# Minibinder substitutions against a YlbF family regulator

The target was a YlbF family regulator from Chloroflexota.

Target sequence: MAHEVLDRAHLEAMLVRLVPGQTPEKALARLLLEEAQRRLIRYRKMDRDFRQKYQVPFETFRERMLEMALSFEEEQDYFDWEMAVTGIEEMLKAIEELGSFDLL

Starting binder sequence: GYSATIAELAREISIVAAEALGGNPIDKAILFVLRKIHQMYREMKRNPDVPVLQAAAQANVEYYERQLRELEEALARQRRRNR

All structures and outcomes here were computed rather than measured in an assay.

## Helix 3 and the target surface from M65 to F79

The first design combined V52Y and A57I on binder helix 3, where V52 rested against target L66 and A57 just grazed target F79. The predicted effect on binding was detrimental, and the starting design was kept. The binder could not be placed reliably on the target, so there were no new contacts to interpret. Both side chains had grown, which suggested crowding, but either could have been responsible.

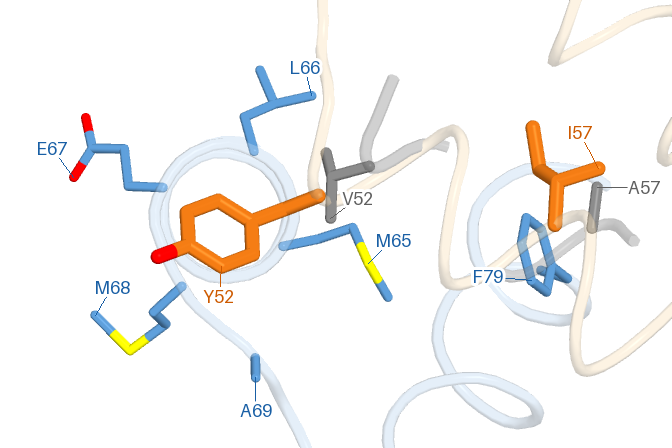
V52Y and A57I near target L66 and F79, with old side chains in gray, new ones in orange and target residues in blue. These views use one predicted model apiece and draw its polar contacts as dashes; the text counts only contacts that most of the models share.

A59K replaced a helix 3 alanine that had no consistent contact with the target. Our calculations indicated that it favored complex formation, and it was carried forward. The lysine lay against target F72 and formed a salt bridge with target E75. Its length and positive charge probably let it reach an acidic partner that alanine could not.

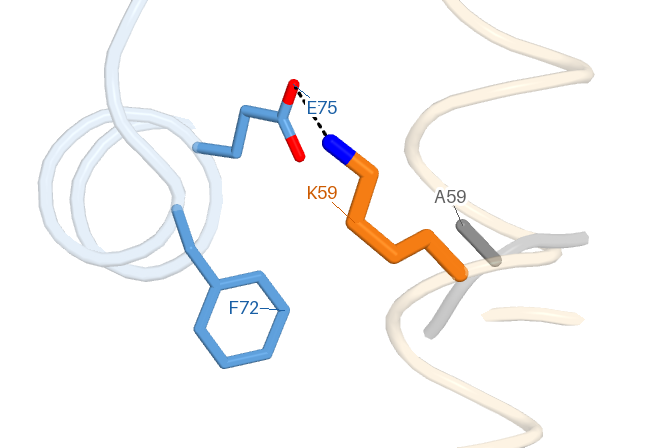
Binder substitution A59K with target F72 and E75.

V52E and L53A were then made together. Binder V52 had only brushed target M65 and L66, whereas L53 packed against both and against target Y78. Predicted affinity was severely compromised, and neither substitution was kept. No dependable binding arrangement emerged. Shortening the leucine and placing a charge beside a hydrophobic patch were both plausible causes, which this design could not separate.

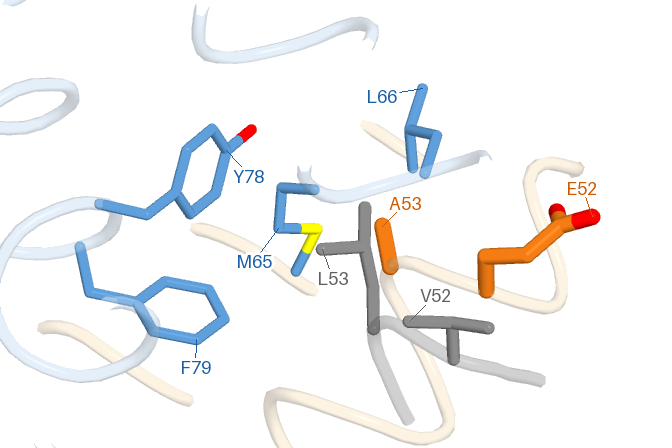
V52E and L53A beside target M65, L66, Y78 and F79.

## Helices 1 and 2

The next design paired I6W on helix 1 with E43W on helix 2. Binder I6 had touched target A94, E97 and L98, while E43 lay on target F79, close to the like charge of target E82. The modelled effect on binding was unfavorable, so the pair was dropped.

W6 met different target residues, L11 and L28, and W43 packed against target F79 and E82. Binder S3, T5 and L9 lost their respective contacts with target E97, E90 and R39. The added bulk may have displaced helix 1, although neither tryptophan was tested alone.

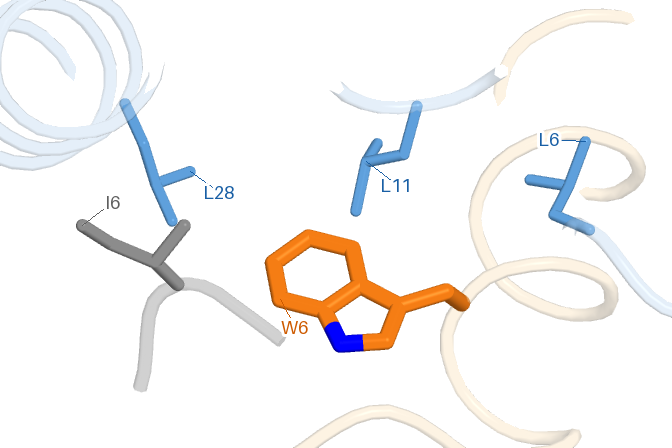
I6W with target L6, L11 and L28, the old binder overlaid on the new pose.

E43S changed only the glutamate that sat on target F79 near target E82. The calculations indicated that it strongly favored complex formation, making this the best design so far. Serine kept the F79 contact and hydrogen-bonded to E82, so the likely gain was the replacement of charge repulsion with a small, compatible polar group.

Nearby, binder Q39 gained a hydrogen bond to target D80, and binder R46 moved its salt bridge from target E82 to E90 while settling against target T86. Binder I6 lost contact with target A94, as did binder K59 with target F72.

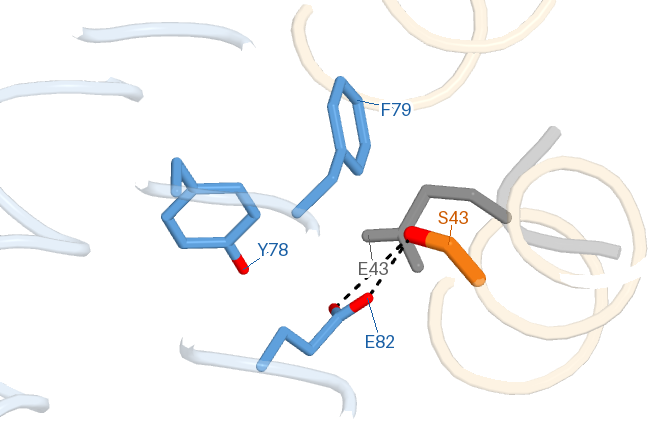
E43S with target Y78, F79 and E82.

## Polar contacts around target Q76 and R62

S3D on helix 1 was combined with N60A on helix 3. Binder S3 had made marginal contact with target E97, and N60 had hydrogen-bonded to target E75 and Q76. Predicted affinity improved, and both substitutions joined A59K and E43S in the best design so far.

D3 had no lasting target contact, and A60 only lightly touched target F72 and Q76. The binder shifted, restoring the salt bridge from its R46 to target E82, while its I6 left target E97 and L98 and its L9 left target R39. A smaller residue at position 60 may have allowed a better fit despite the lost hydrogen bonds, but S3D could also have contributed.

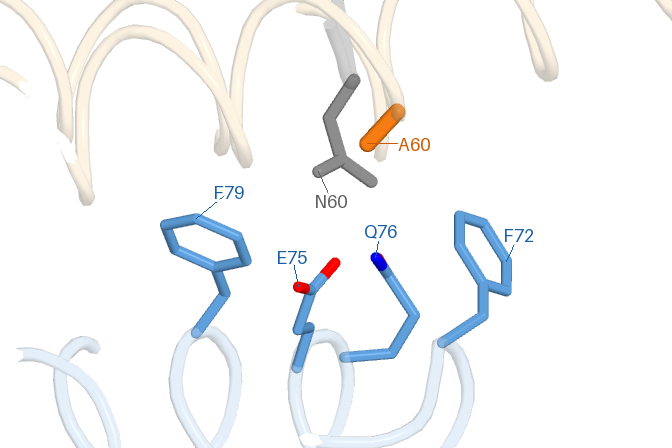
N60A among target F72, E75, Q76 and F79.

N47D altered the binder loop between helices 2 and 3, where asparagine hydrogen-bonded to target R62 and E82. Its computed effect on binding was roughly neutral, and N47 was retained. Aspartate formed a salt bridge with R62 but brought a negative charge close to E82, so attraction and repulsion may have cancelled. Binder A56 also gained contact with target E75, while binder V52 lost contact with target L66.

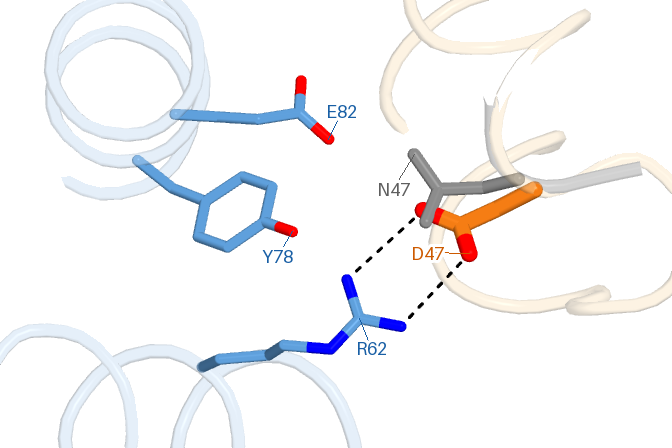
N47D beside target R62, Y78 and E82.

## Helix 2 and the target surface from F79 to E90

Q39L replaced a helix 2 glutamine that packed against target F79 and M83 and hydrogen-bonded to target D80 and the F79 backbone. Our calculations found it about neutral toward complex formation, and it was not adopted. Leucine packed against the same residues, perhaps making up for the hydrogen bonds with nonpolar contact. Elsewhere, binder Y64 gained packing against target Q76, and binder R42 lost its salt bridge to target E90.

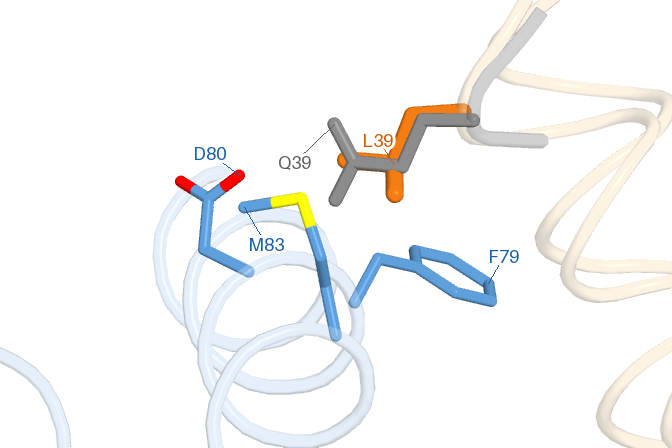
Q39L with target F79, D80 and M83.

R42W exchanged the helix 2 arginine paired with target E90 for a large aromatic residue. Predicted affinity was essentially unaltered, so R42 stayed. Tryptophan found no stable partner, but binder R46 switched its salt bridge from target E82 to E90. The original charge pair appeared dispensable, as salt bridges exposed to water often are.

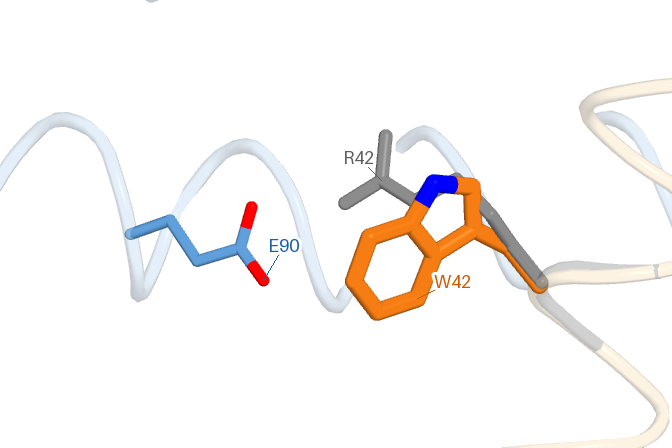
Binder substitution R42W and target E90.

## Helix 3 facing target L66, E75 and F79

V52A and K59R were introduced together, at a valine touching target L66 and a lysine paired with target E75. Their expected effect on binding was about neutral, and the best design so far was unchanged. Alanine still reached L66, arginine preserved the salt bridge, and binder Y64 added packing against target Q76. Both replacements seemed able to do the work of the original residues.

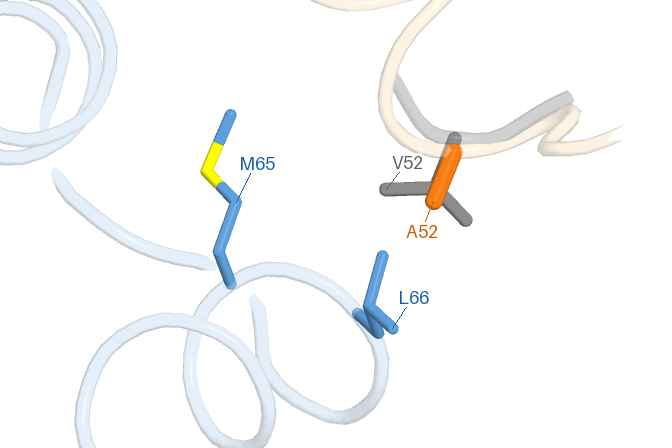
V52A next to target M65 and L66.

L53N put a polar side chain of similar size in place of the leucine lying against target M65, L66 and Y78. The calculations indicated that it disfavored complex formation, and L53 was kept. Asparagine hydrogen-bonded to Y78 but lost the leucine's packing, although binder V52 gained contact with target M65. This patch probably needed hydrophobic cover more than a hydrogen bond, consistent with the earlier design containing L53A.

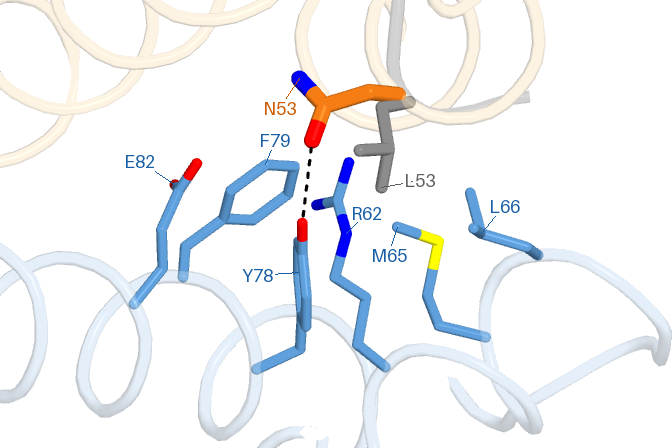
L53N and nearby target residues, including M65, L66 and Y78.

A57L enlarged an alanine that by now sat against target F79. Predicted affinity was compromised, and the substitution was discarded. Leucine still touched F79, and binder A60 also came into contact with it, but binder S43 and A56 lost their packing on that ring and binder L53 lost target L66. The larger side chain likely propped the surfaces apart, as A57I may have done earlier.

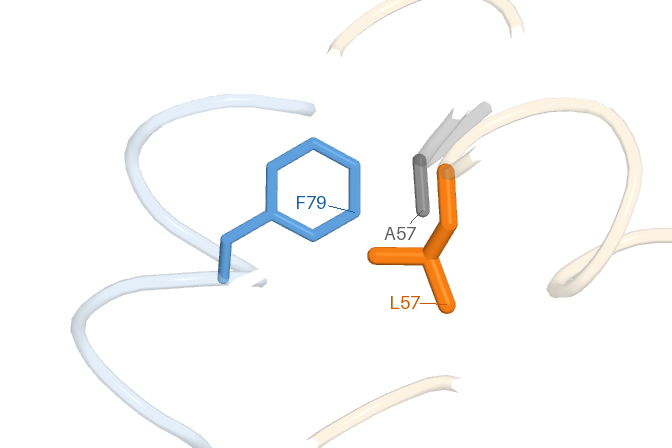
Binder substitution A57L with target F79.

## Binder side chains along target E75 to E90

R46I removed a helix 2 arginine that lay against target E82 and T86 and formed a salt bridge with E82. The predicted effect on binding was close to neutral, and R46 remained. Isoleucine kept only the packing against E82. The contacts did not explain why the losses cost so little, although the arginine's changing partners in earlier designs hinted at a loosely held side chain.

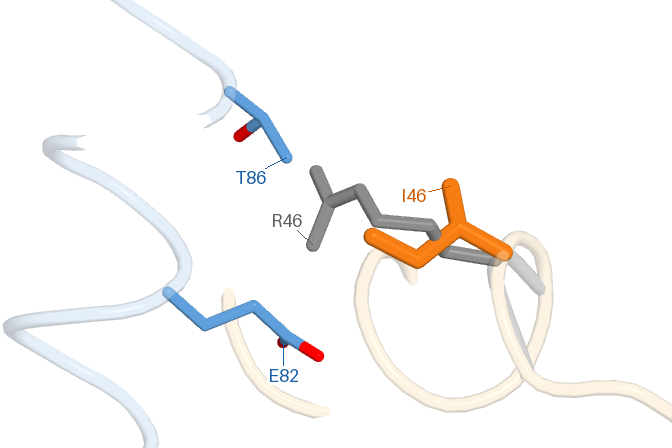
R46I beside target E82 and T86.

Q39I returned to the glutamine that touched target F79 and M83 and hydrogen-bonded to target D80 and the F79 backbone. By our calculations it was approximately neutral toward complex formation, and it was not carried forward. Isoleucine packed against F79 and M83, and binder Y64 again gained packing on target Q76. As with leucine, nonpolar contact appeared sufficient here.

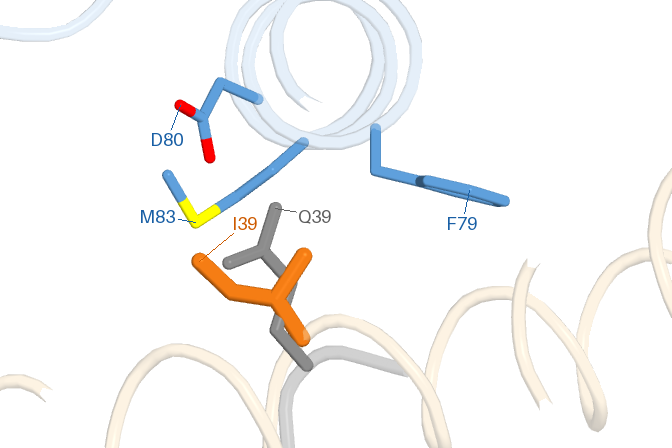
Q39I with target F79, D80 and M83.

M40H on helix 2 was paired with K59S on helix 3. Binder M40 had rested on target F79, and K59 had supplied the salt bridge to target E75. Modelled affinity fell, and both original residues were retained.

Histidine kept the F79 contact and hydrogen-bonded to target Q76, against which binder Y64 also packed, while serine made no persistent target contact. Losing the salt bridge was a plausible cause given the earlier benefit of A59K, but a cost from the more polar histidine could not be excluded.

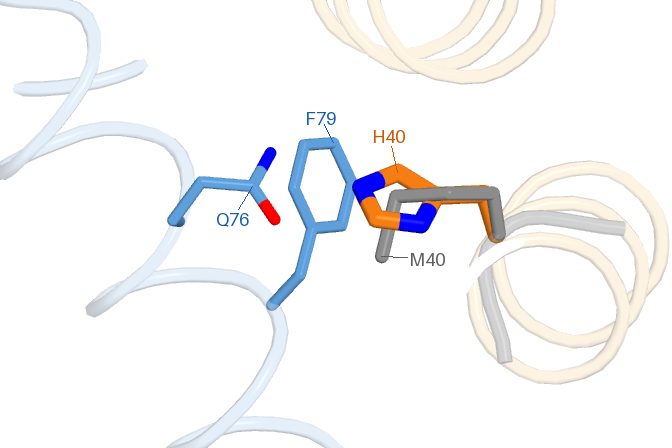
M40H near target Q76 and F79.

R42Q substituted an uncharged polar residue for the arginine paired with target E90. Predicted affinity stayed about the same, and the substitution was not kept. Glutamine, like tryptophan before it, had no regular contact with the target, supporting the inference that this salt bridge contributed little.

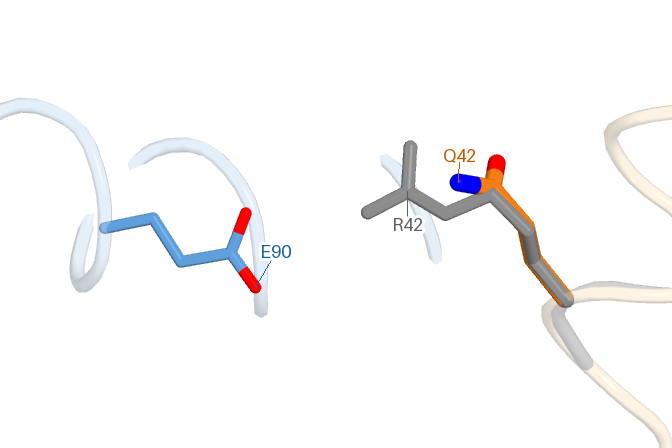
Binder substitution R42Q and target E90.

## The target aromatics F72, Y78 and F79

L53Y and A57Y placed tyrosines on helix 3, where L53 had covered target M65, L66 and Y78 and A57 had touched target F79. Their computed effect on binding was highly detrimental, and the design was set aside. The binder's position was too uncertain to assign contacts. Crowding at position 57 would fit the A57L result, although the tyrosine at position 53 may also have been too large.

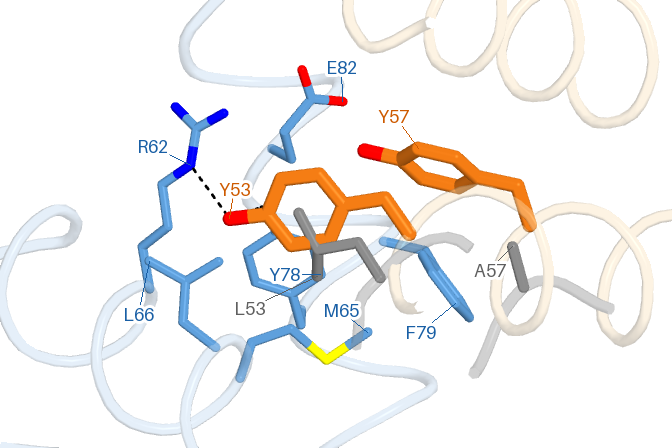
L53Y and A57Y with target residues including M65, L66, Y78 and F79.

A60S added a hydroxyl to the alanine that skimmed target F72 and Q76. Our calculations indicated little change in complex formation, so A60 stayed. Serine hydrogen-bonded to Q76. It was probably small enough to fit, with the new bond roughly repaying the cost of taking its hydroxyl out of water.

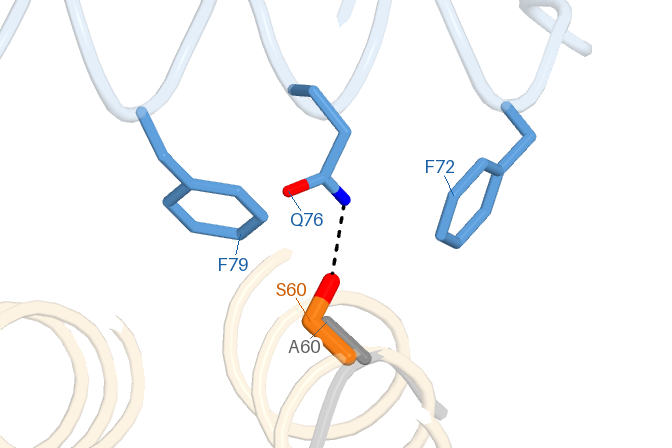
A60S with target F72, Q76 and F79.

N47R was combined with A60M. The binder's loop asparagine had hydrogen-bonded to target R62 and E82, and its alanine had made only slight contact with target F72 and Q76. Predicted affinity dropped sharply, and neither substitution was adopted. Arginine lost the hydrogen bonds and brought a positive charge near target R62, while methionine packed against target F72, E75, Q76 and F79. Repulsion, crowding or both may have outweighed the extra contact.

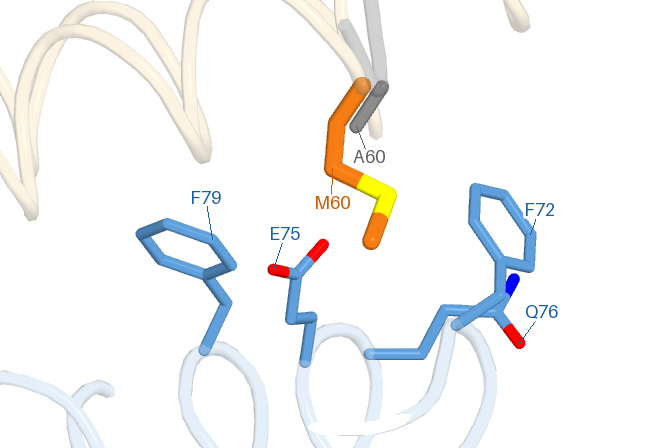
A60M among target F72, E75, Q76 and F79.

## The interface as a whole

The best design overall carried S3D, E43S, A59K and N60A, and was predicted to bind far better than the starting design.

Final binder sequence: GYDATIAELAREISIVAAEALGGNPIDKAILFVLRKIHQMYRSMKRNPDVPVLQAAAQKAVEYYERQLRELEEALARQRRRNR

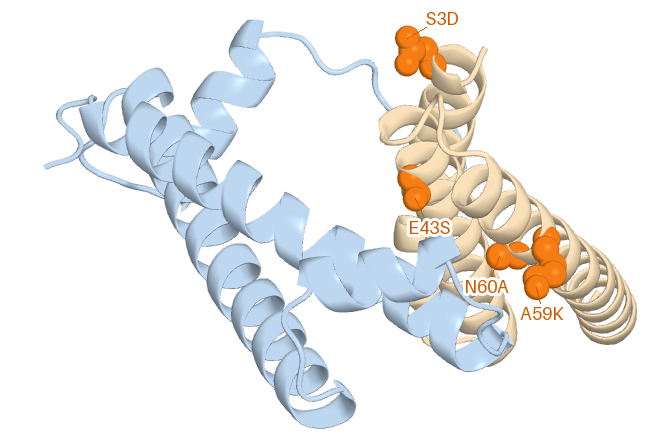
The final complex, with the target in pale blue, the binder in pale orange and side chains that differ from the start as orange spheres.

Binder helices 2 and 3 and their connecting loop carried the confidently modelled interface. Binder Q39, M40, S43, A56 and A57 surrounded target F79, while binder L53 covered target M65, L66 and Y78. Binder K36, Y63 and Y64 contacted target D80, F72 and Q76 respectively, but were never varied.

On the binder, the predictions favored a hydrophobic leucine at position 53, a small alanine at 57, a small uncharged hydrogen-bonding residue at 43, and a long positive side chain at 59 to meet target E75. Alanine or serine suited position 60. Position 39 accepted glutamine, leucine or isoleucine, 47 accepted asparagine or aspartate, and 52 accepted valine or alanine, while the arginines at 42 and 46 could each be replaced with little change.

The predictions argued against a polar residue at binder position 53, added bulk at 57, and a negative charge at 43 beside target E82. Designs with tyrosine or glutamate at 52, arginine at 47 or methionine at 60 were also disfavored, though each carried another substitution that left the cause uncertain.